Engineer: The target is a bacterial ABM domain-containing protein: MDHVLIIHSVRDYAAWKQVFDEAAALRRRAGELSYQLLRDEHDANRVVHFSRWTSLAEARAFFESPGLEEIRRRAGVEAPEFNYLHGLEQGTL

The starting design is a nanobody: QLQLVESGGGLVQAGGSMRLSCAASRNIADYDVGWHRQAPGKQRELVAKILFVLKDYADSVKGRFTISRDNTKNTVYLQMNSLKVEDTAVYYCAAYTFDGTADYWGQGTQVTVSS

Co-folded model of the target and the binder:
């Protein structure tokens, strides 16, 4: 299973979260199947978006599009790091 | 095909207010929708744009103009307050697909601000 790990700072989490929620249908149509939002233990504005995707090619086309770059800037995202990951294993203990 | 129809333009005195509407022929909730204007002899310029809750304004209109949308009516609005003679222009509504593959334009509505 293909995953994307995005780590970025946001200037205002509440404002960013509104954009994130409103874009859910857009992400689903682009190929996002599910996600988890996490945050840094010590910095509430350092947000992690871990998502499962139909393919890394589709995820890359989406996240690296000029349209999404502009949305991130307008939503107050800073220093985004994108990691495109192939699944090795998933388990329950 | 997406069709956009502007309305609400006309003549207004300086210091007055006017609201423009951009009615879309289908749902535009995830389009980046903007108002542009073109004064005689000048290049078309972006005035305001809205995508989701994100709103952006040209510096010349900040604090005077407000962009908003009503997704139940497929309509985007531009509320223009404290109008100045330099706001006189043809105002165009434009909608851009998220991925930038297409843009759609209305035919424009004239706004004339008299002193």
């Amino acid at each position: 299973m293909d995953h994307v790990l995005i780590i970025h700072s946001v200037r205002d989490y509440a404002a960013w979260k509104q954009v994130f929620d409103e874009a859910a249908a857009l992400r689903r149509r682009a190929g996002e199947l599910s996600y988890q939002l996490l945050r840094d233990e010590h910095d509430a504005n350092r947000v992690v978006h871990f998502s499962r995707w139909t393919s890394l090619a589709e995820a890359r086309a989406f996240f690296e599009s000029p349209g999404l770059e502009e949305i991130r800037r307008r939503a107050g995202v800073e220093a985004p790091e994108f990691n495109y990951l192939h699944g090795l294993e998933q388990g329950t203990l | 095909q997406l069709q956009l129809v502007e309305s609400g333009g006309g003549l207004v005195q300086a210091g007055g207010s006017m609201r423009l509407s951009c009615a879309a022929s289908r749902n535009i909730a995830d389009y980046d929708v903007g108002w542009h204007r073109q004064a005689p002899g000048k290049q078309r310029e972006l005035v305001a744009k809205i995508l989701f809750v994100l709103k952006d304004y040209a510096d010349s209109v900040k604090g005077r103009f407000t962009i908003s949308r009503d997704n139940t009516k497929n309509t985007v609005y531009l509320q223009m307050n404290s109008l100045k003679v330099e706001d006189t222009a043809v105002y165009y509504c434009a909608a851009y697909t998220f991925d930038g593959t297409a843009d759609y334009w209305g035919q424009g509505t004239q706004v004339t601000v008299s002193s």

How does it sit?

Analyst: The structures and binding changes here all come from computation, with nothing measured at the bench. Numbering is sequential along each chain, not by an antibody scheme.

The nanobody covers a mostly helical surface. In its CDR2, L51 rests on target I71, F52 on E22 and A23, V53 on Q18, and L54 on V19, R74 and A75. From CDR3, F98 lies against the target's L26, F62, G67, L68 and I71. Salt bridges join binder D30 to target R29, binder K49 to target E70, and binder D32 and D56 to target R74. This is our initial working design.

Engineer: What about K49Q+L51I? K49 pairs with target E70 and presses against the similarly charged R74, while L51 touches I71.

Analyst: The mutant ranks far worse, with no reliable placement on the target. The lost charge or isoleucine's branching near the backbone could be responsible, but their effects can't be separated.

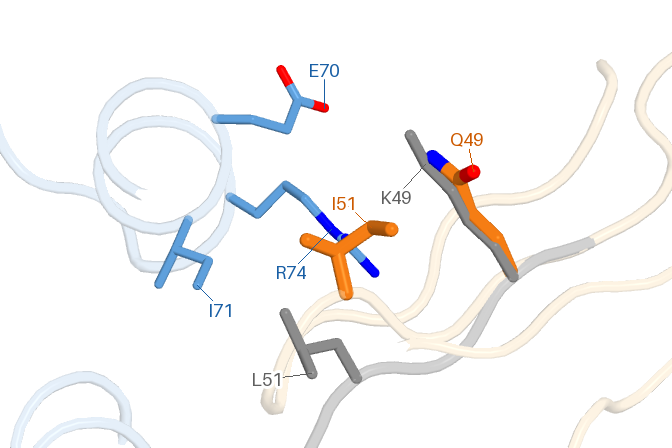
K49Q+L51I overlaid on the earlier pose, with old side chains gray, new ones orange, and target E70, I71 and R74 blue. Each close-up shows one of several predicted models, with close polar atoms joined by dashes; the text follows the consensus of the predictions, so the two can differ.

Engineer: F52M+D56R replaces the ring on target E22 and A23, and an aspartate paired with target R74. What happens?

Analyst: It is expected to be a much weaker binder, and its pose is uncertain. One plausible cause is that arginine turns an attraction to target R74 into repulsion.

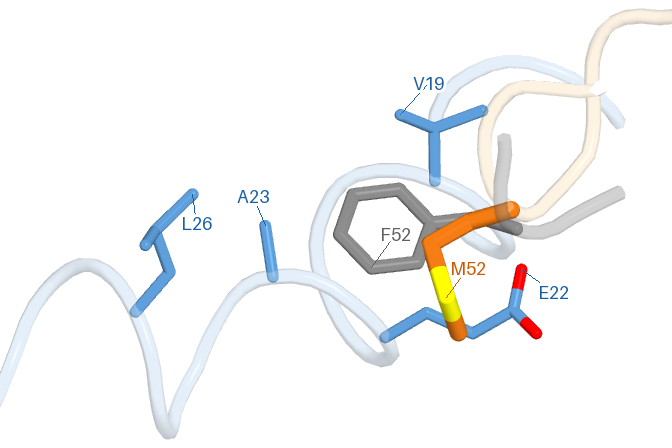
F52M overlaid on the earlier pose, beside target V19, E22, A23 and L26.

Engineer: And I50D+V53R? I50 only grazes target R74. V53 touches target Q18, and its backbone hydrogen-bonds to E22.

Analyst: That comes out far behind in the prediction, leaving no trustworthy contacts to inspect. A charge at 50 may disturb the nanobody's own packing, or arginine may be too long for 53.

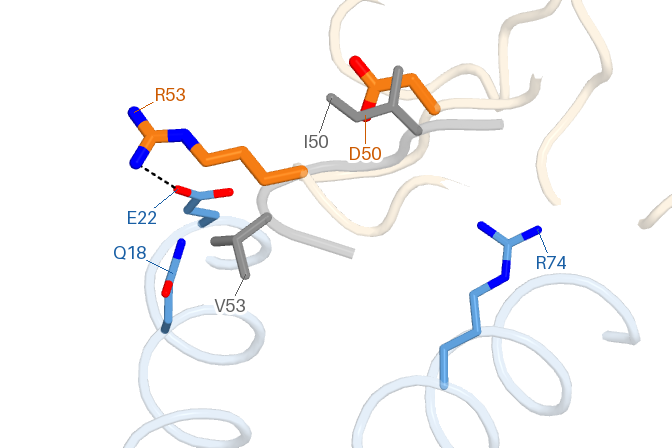
I50D+V53R with target Q18, E22 and R74.

Engineer: How does K49S+D56L fare? The old residues form salt bridges with target E70 and R74, respectively.

Analyst: It ranks far worse, and no convincing complex emerges. Neither replacement is charged, so the pair probably matches this charged edge of the target less well.

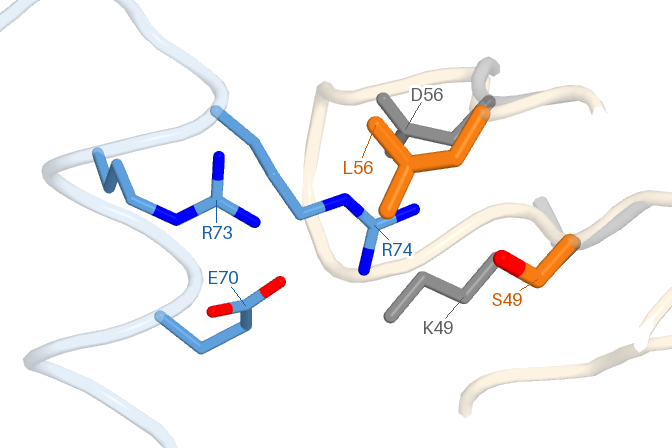
K49S+D56L overlaid on the earlier pose, near target E70, R73 and R74.

Engineer: Take V53I alone, slightly enlarging the side chain on target Q18.

Analyst: It ranks about the same, so the working design stays. I53 keeps the Q18 contact and the backbone bond to target E22, and also reaches V19. Extra hydrophobic contact here seems to buy little.

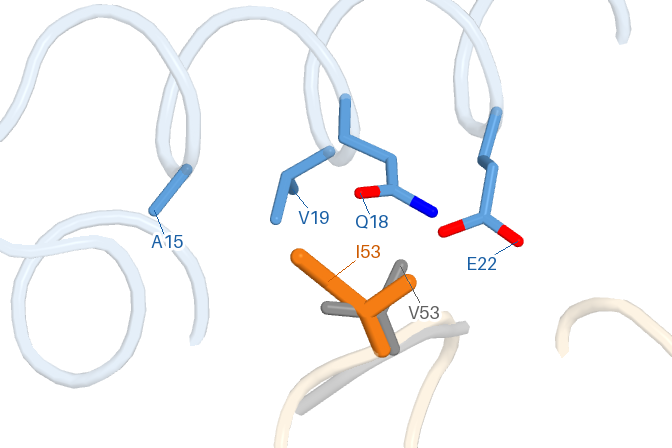
V53I among target A15, Q18, V19 and E22.

Engineer: What of K49Q+V53Y, changing the lysine by target E70 and R74 and the valine on Q18?

Analyst: A much weaker binder is expected, with no dependable pose. Tyrosine may crowd position 53, though every mutant so far that replaces K49 has also fallen far behind.

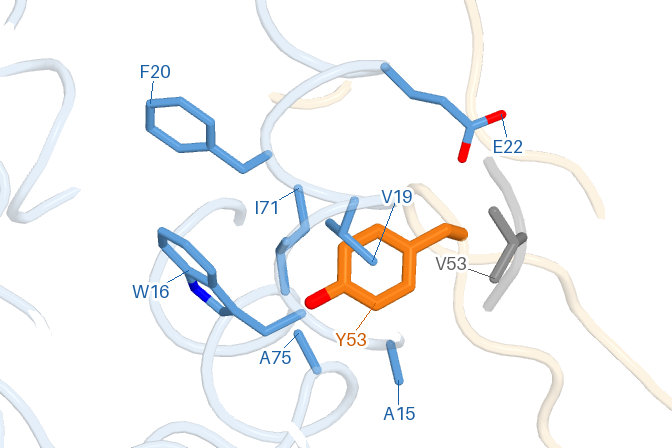
V53Y overlaid on the earlier pose, with target residues including A15, V19 and E22.

Engineer: L51Y+F52G changes the leucine on target I71 and the ring on E22 and A23. Where does it land?

Analyst: Far behind in the prediction, and its position on the target is unresolved. Glycine removes a packing surface and loosens the loop, which tyrosine next door may be unable to offset.

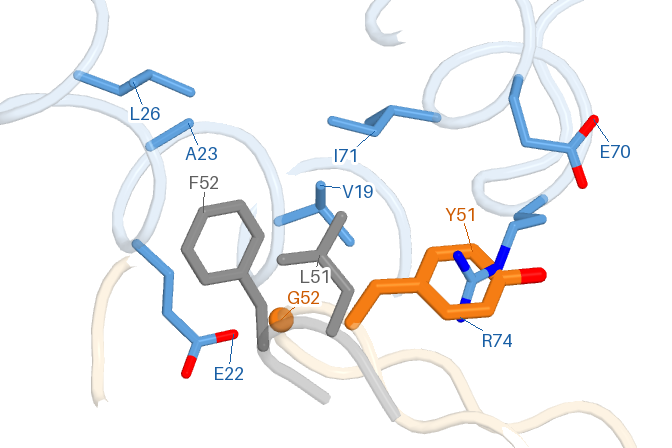
L51Y+F52G overlaid on the earlier pose, near target E22, A23, L26 and I71.

Engineer: And L51W+F52R, at those same contacts with target I71, E22 and A23?

Analyst: This one comes out about level and isn't carried forward. W51 spans target A23, L26 and I71, and binder L54 also reaches I71. R52 lies against target E22, but near the positive R29. The wider packing may compensate for that repulsion.

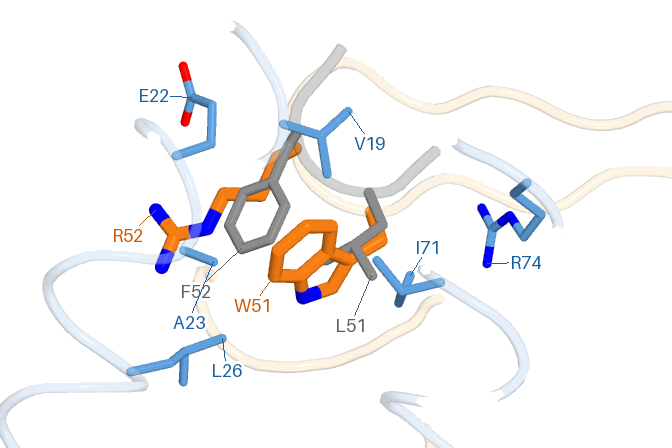
L51W+F52R with target E22, A23, L26 and I71.

Engineer: Consider D32G+L54Y. D32 pairs with target R74. L54 touches target V19, R74 and A75, with a backbone hydrogen bond to R74.

Analyst: The ranking hardly moves, and the working design stays. G32 makes no lasting contact, while Y54 rests on target V19 and R74 and hydrogen-bonds to the backbone of R74 and A75. Binder F52 gains target I71, and binder K49 no longer presses on R74. These changes may balance the missing salt bridge.

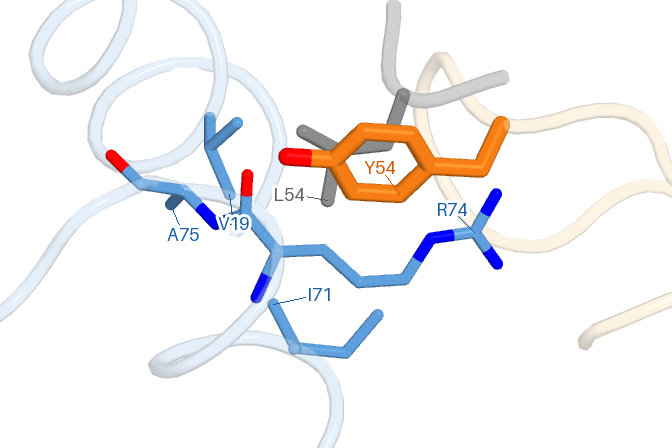
L54Y beside target V19, I71, R74 and A75.

Engineer: What does V53S do? Valine touches target Q18 and bonds to E22 through the backbone.

Analyst: It is expected to be a stronger binder and becomes the working design. S53 keeps both interactions and adds another hydrogen bond to target E22, while binder L54 picks up target I71. A small hydroxyl side chain probably suits the carboxylate without crowding the loop.

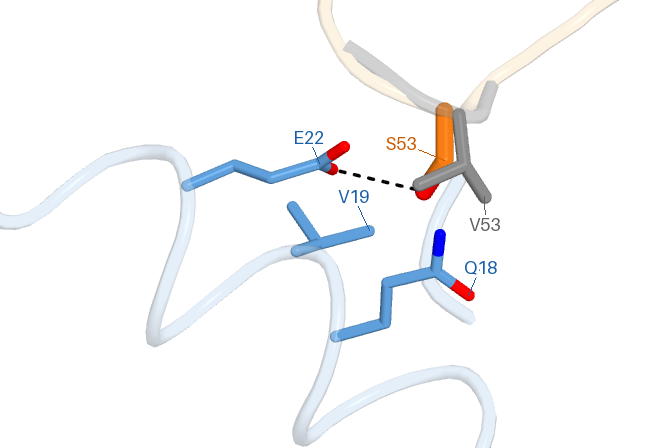
V53S beside target Q18, V19 and E22.

Engineer: On that background, what about F52R+L54E? F52 now touches target E22, A23 and L26, and L54 touches V19, I71, R74 and A75.

Analyst: It ranks far worse, with no credible pose. Glutamate may be poorly suited to the largely nonpolar surroundings of 54. R52 also lacks the neighboring W51 it had when it was tolerated.

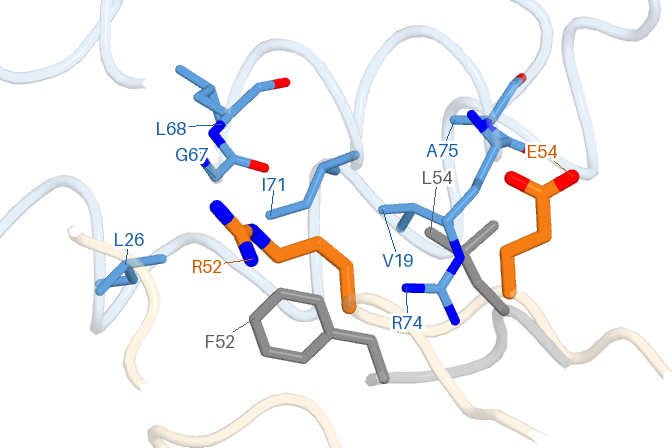
F52R+L54E overlaid on the earlier pose, near target V19, L26, I71 and R74.

Engineer: S53G+F98Y alters the serine bonded to target E22 and the ring now on L26, F62 and G67. How does it compare?

Analyst: The pair comes out far behind in the prediction and can't be placed with confidence. Glycine gives up the hydroxyl and adds flexibility, which may matter, but neither mutation is isolated here.

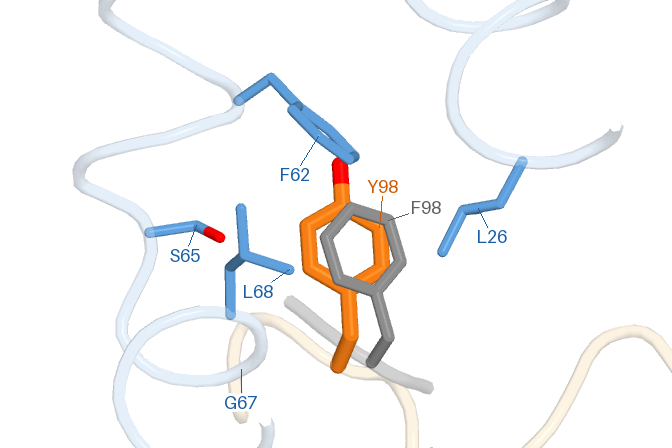
F98Y overlaid on the earlier pose, with target L26, F62, S65, G67 and L68.

Engineer: And Y96K+F98Y? Y96 has no stable target contact, and F98 sits on target L26, F62 and G67.

Analyst: This mutant ranks better, and both mutations join the working design. Y98 touches target L26, F62 and I71, while K96 makes no steady contact. Binder K49 loses its bridge to target E70, and L54 loses target I71 and its backbone bond to R74. The contacts don't explain the gain, but tyrosine is evidently acceptable at 98 in this setting.

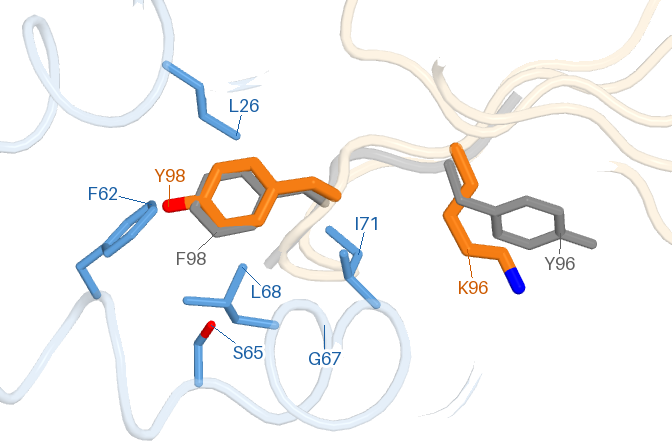
Y96K+F98Y with target L26, F62, G67 and I71.

Engineer: What about I28F+S53V? I28 has no regular partner on the target, and S53 touches target Q18 and hydrogen-bonds to E22.

Analyst: It is expected to be a weaker binder. F28 finds no partner either. V53 keeps target Q18 and the backbone bond but lacks serine's extra bond to E22, and binder L54 slips off target A75. Serine has already outranked valine on its own, so that reversal is the likelier cause.

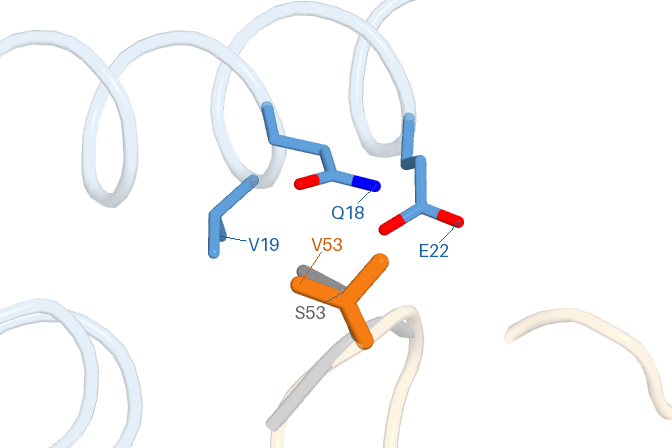
S53V beside target Q18, V19 and E22.

Engineer: F52Y+Y98W changes the ring on target E22 and A23, and the ring on L26, F62 and I71. What is the result?

Analyst: It comes out ahead in the prediction, and both mutations are kept. Y52 has the same neighbors as before. W98 retains its target contacts and adds S65, G67 and L68. The broader indole may cover this mostly nonpolar patch more fully, although Y52 could contribute too.

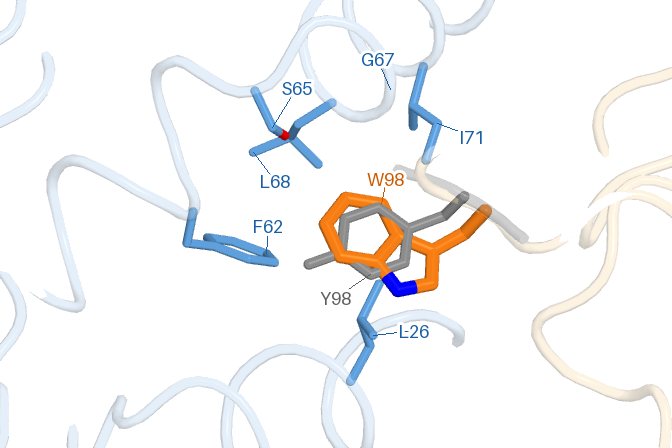
Y98W against target L26, F62, S65, G67, L68 and I71.

Engineer: How about I50L+Y52D? I50 just brushes target R74, and Y52 lies on E22 and A23.

Analyst: That ranks far worse, and no binding arrangement is clear. Aspartate would remove the ring and put a negative charge beside target E22, a likely penalty, though I50L may share the blame.

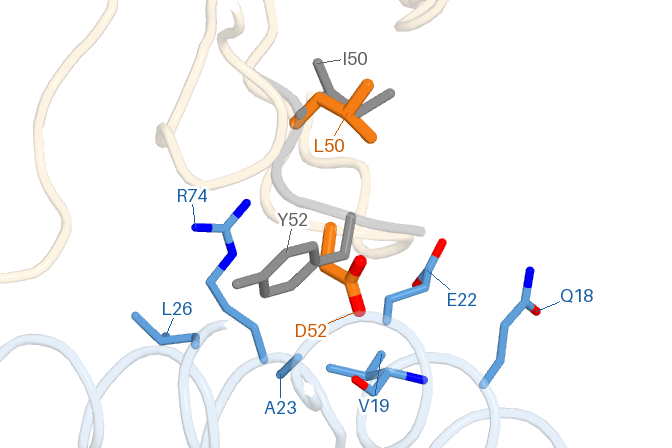
I50L+Y52D overlaid on the earlier pose, near target E22, A23 and R74.

Engineer: And S53G+L54I? S53 meets target Q18 and E22, while L54 meets V19, R74 and A75.

Analyst: The mutant falls behind in the prediction. I54 touches the same residues and binder Y52 gains target V19, but G53 retains only the backbone bond to target E22. Losing serine's side chain probably costs something, although isoleucine's shape may also count.

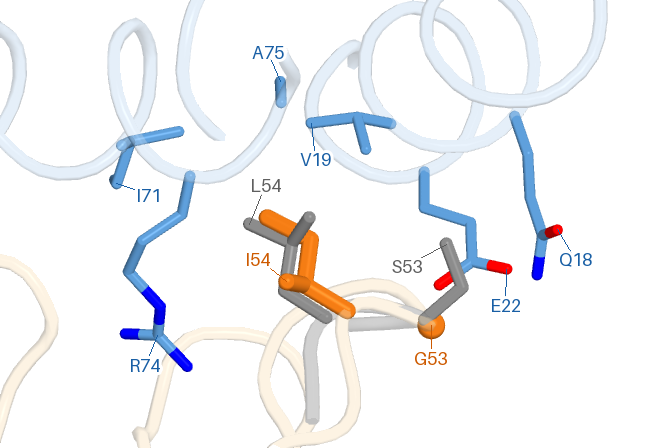
S53G+L54I with target Q18, V19, E22, R74 and A75.

Engineer: S53H puts a polar ring where serine contacts target Q18 and E22. How does that rank?

Analyst: It ranks worse. H53 keeps those interactions, including the hydrogen bonds, adds target A15 and V19, and bonds to A15's backbone. Its CDR2 neighbors gain contacts too, but binder W98 loses target G67 and I71. The larger residue may shift the nanobody at the expense of CDR3 packing.

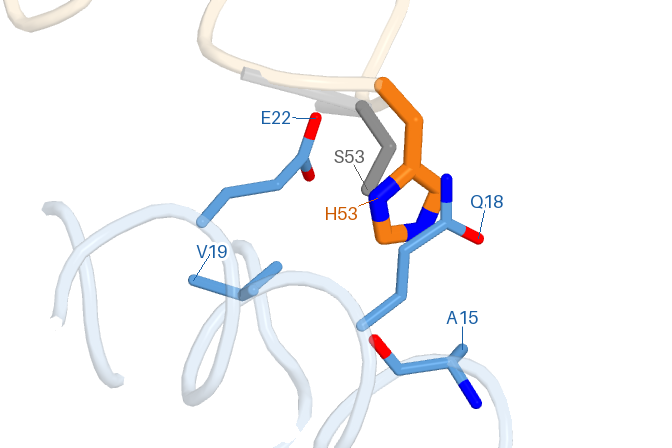
S53H among target A15, Q18, V19 and E22.

Engineer: What about S53K+D99S? S53 has those contacts with target Q18 and E22, and D99 only skims G67.

Analyst: It is expected to be a much weaker binder. K53 lies against target Q18 and E22 and keeps the backbone bond, but forms no salt bridge to replace serine's hydrogen bond. S99 merely grazes target P66 and G67. Lysine may be too long to pair with E22 from here, though an effect of D99S can't be excluded.

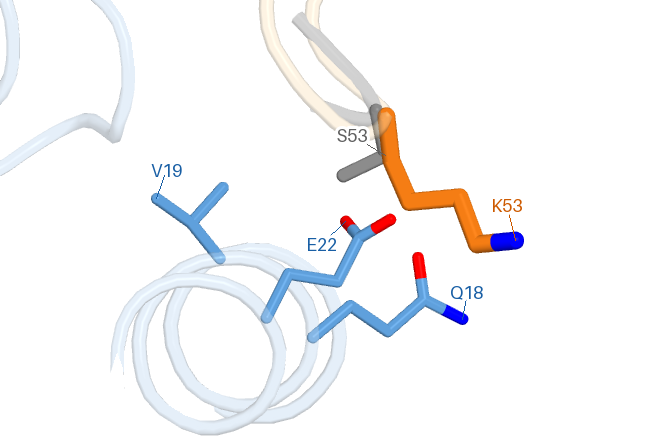
S53K beside target Q18, V19 and E22.

Engineer: Which design is best overall?

Analyst: The working design carrying F52Y+V53S+Y96K+F98W relative to the start. It ranks far better than the starting design, and its interface is predicted with confidence. Its sequence is: QLQLVESGGGLVQAGGSMRLSCAASRNIADYDVGWHRQAPGKQRELVAKILYSLKDYADSVKGRFTISRDNTKNTVYLQMNSLKVEDTAVYYCAAKTWDGTADYWGQGTQVTVSS

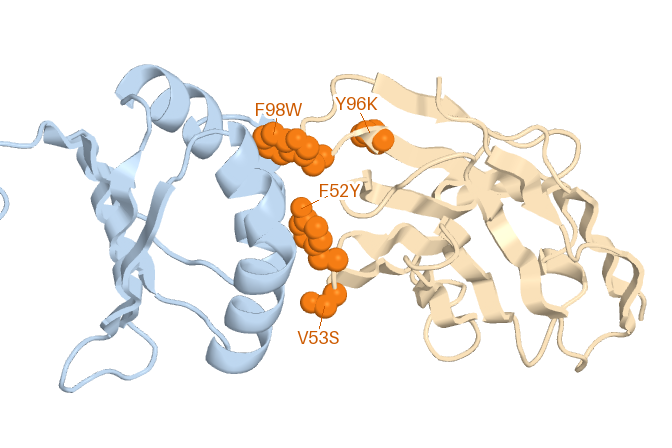
The whole final complex, with the target pale blue, the binder pale orange, and side chains that differ from the start as orange spheres.

Engineer: So what does this target want from a binder?

Analyst: The predictions favor an interface carried by binder positions 51 to 54 and 98. The clearest preference is at 53, for a small side chain that hydrogen-bonds to target E22. Serine beats both valine and histidine in direct comparisons, even though histidine touches more of the target.

At 98 they favor a large aromatic over target L26, F62 and the stretch from S65 to I71, and at 52 an aromatic against target E22 and A23. W98 and Y52 arrive together, so they share the credit, and the role of K96 is unexplained. Positions 51 and 54 suit hydrophobic side chains, facing target I71 and target V19, R74 and A75, respectively. Leucine serves at both, and larger rings are tolerated in some combinations.

Around that core, the best design keeps binder D30 paired with target R29, and binder D32, D56 and K49 around target R74. D32 can go when L54Y accompanies the change, whereas every mutant replacing K49 or D56 ranks far worse. The predictions also discourage acidic residues at 50, 52 or 54, glycine at 52 or 53, and long or aromatic side chains at 53. Most of those warnings come from paired mutations, so they apply more firmly to the combinations than to any single residue.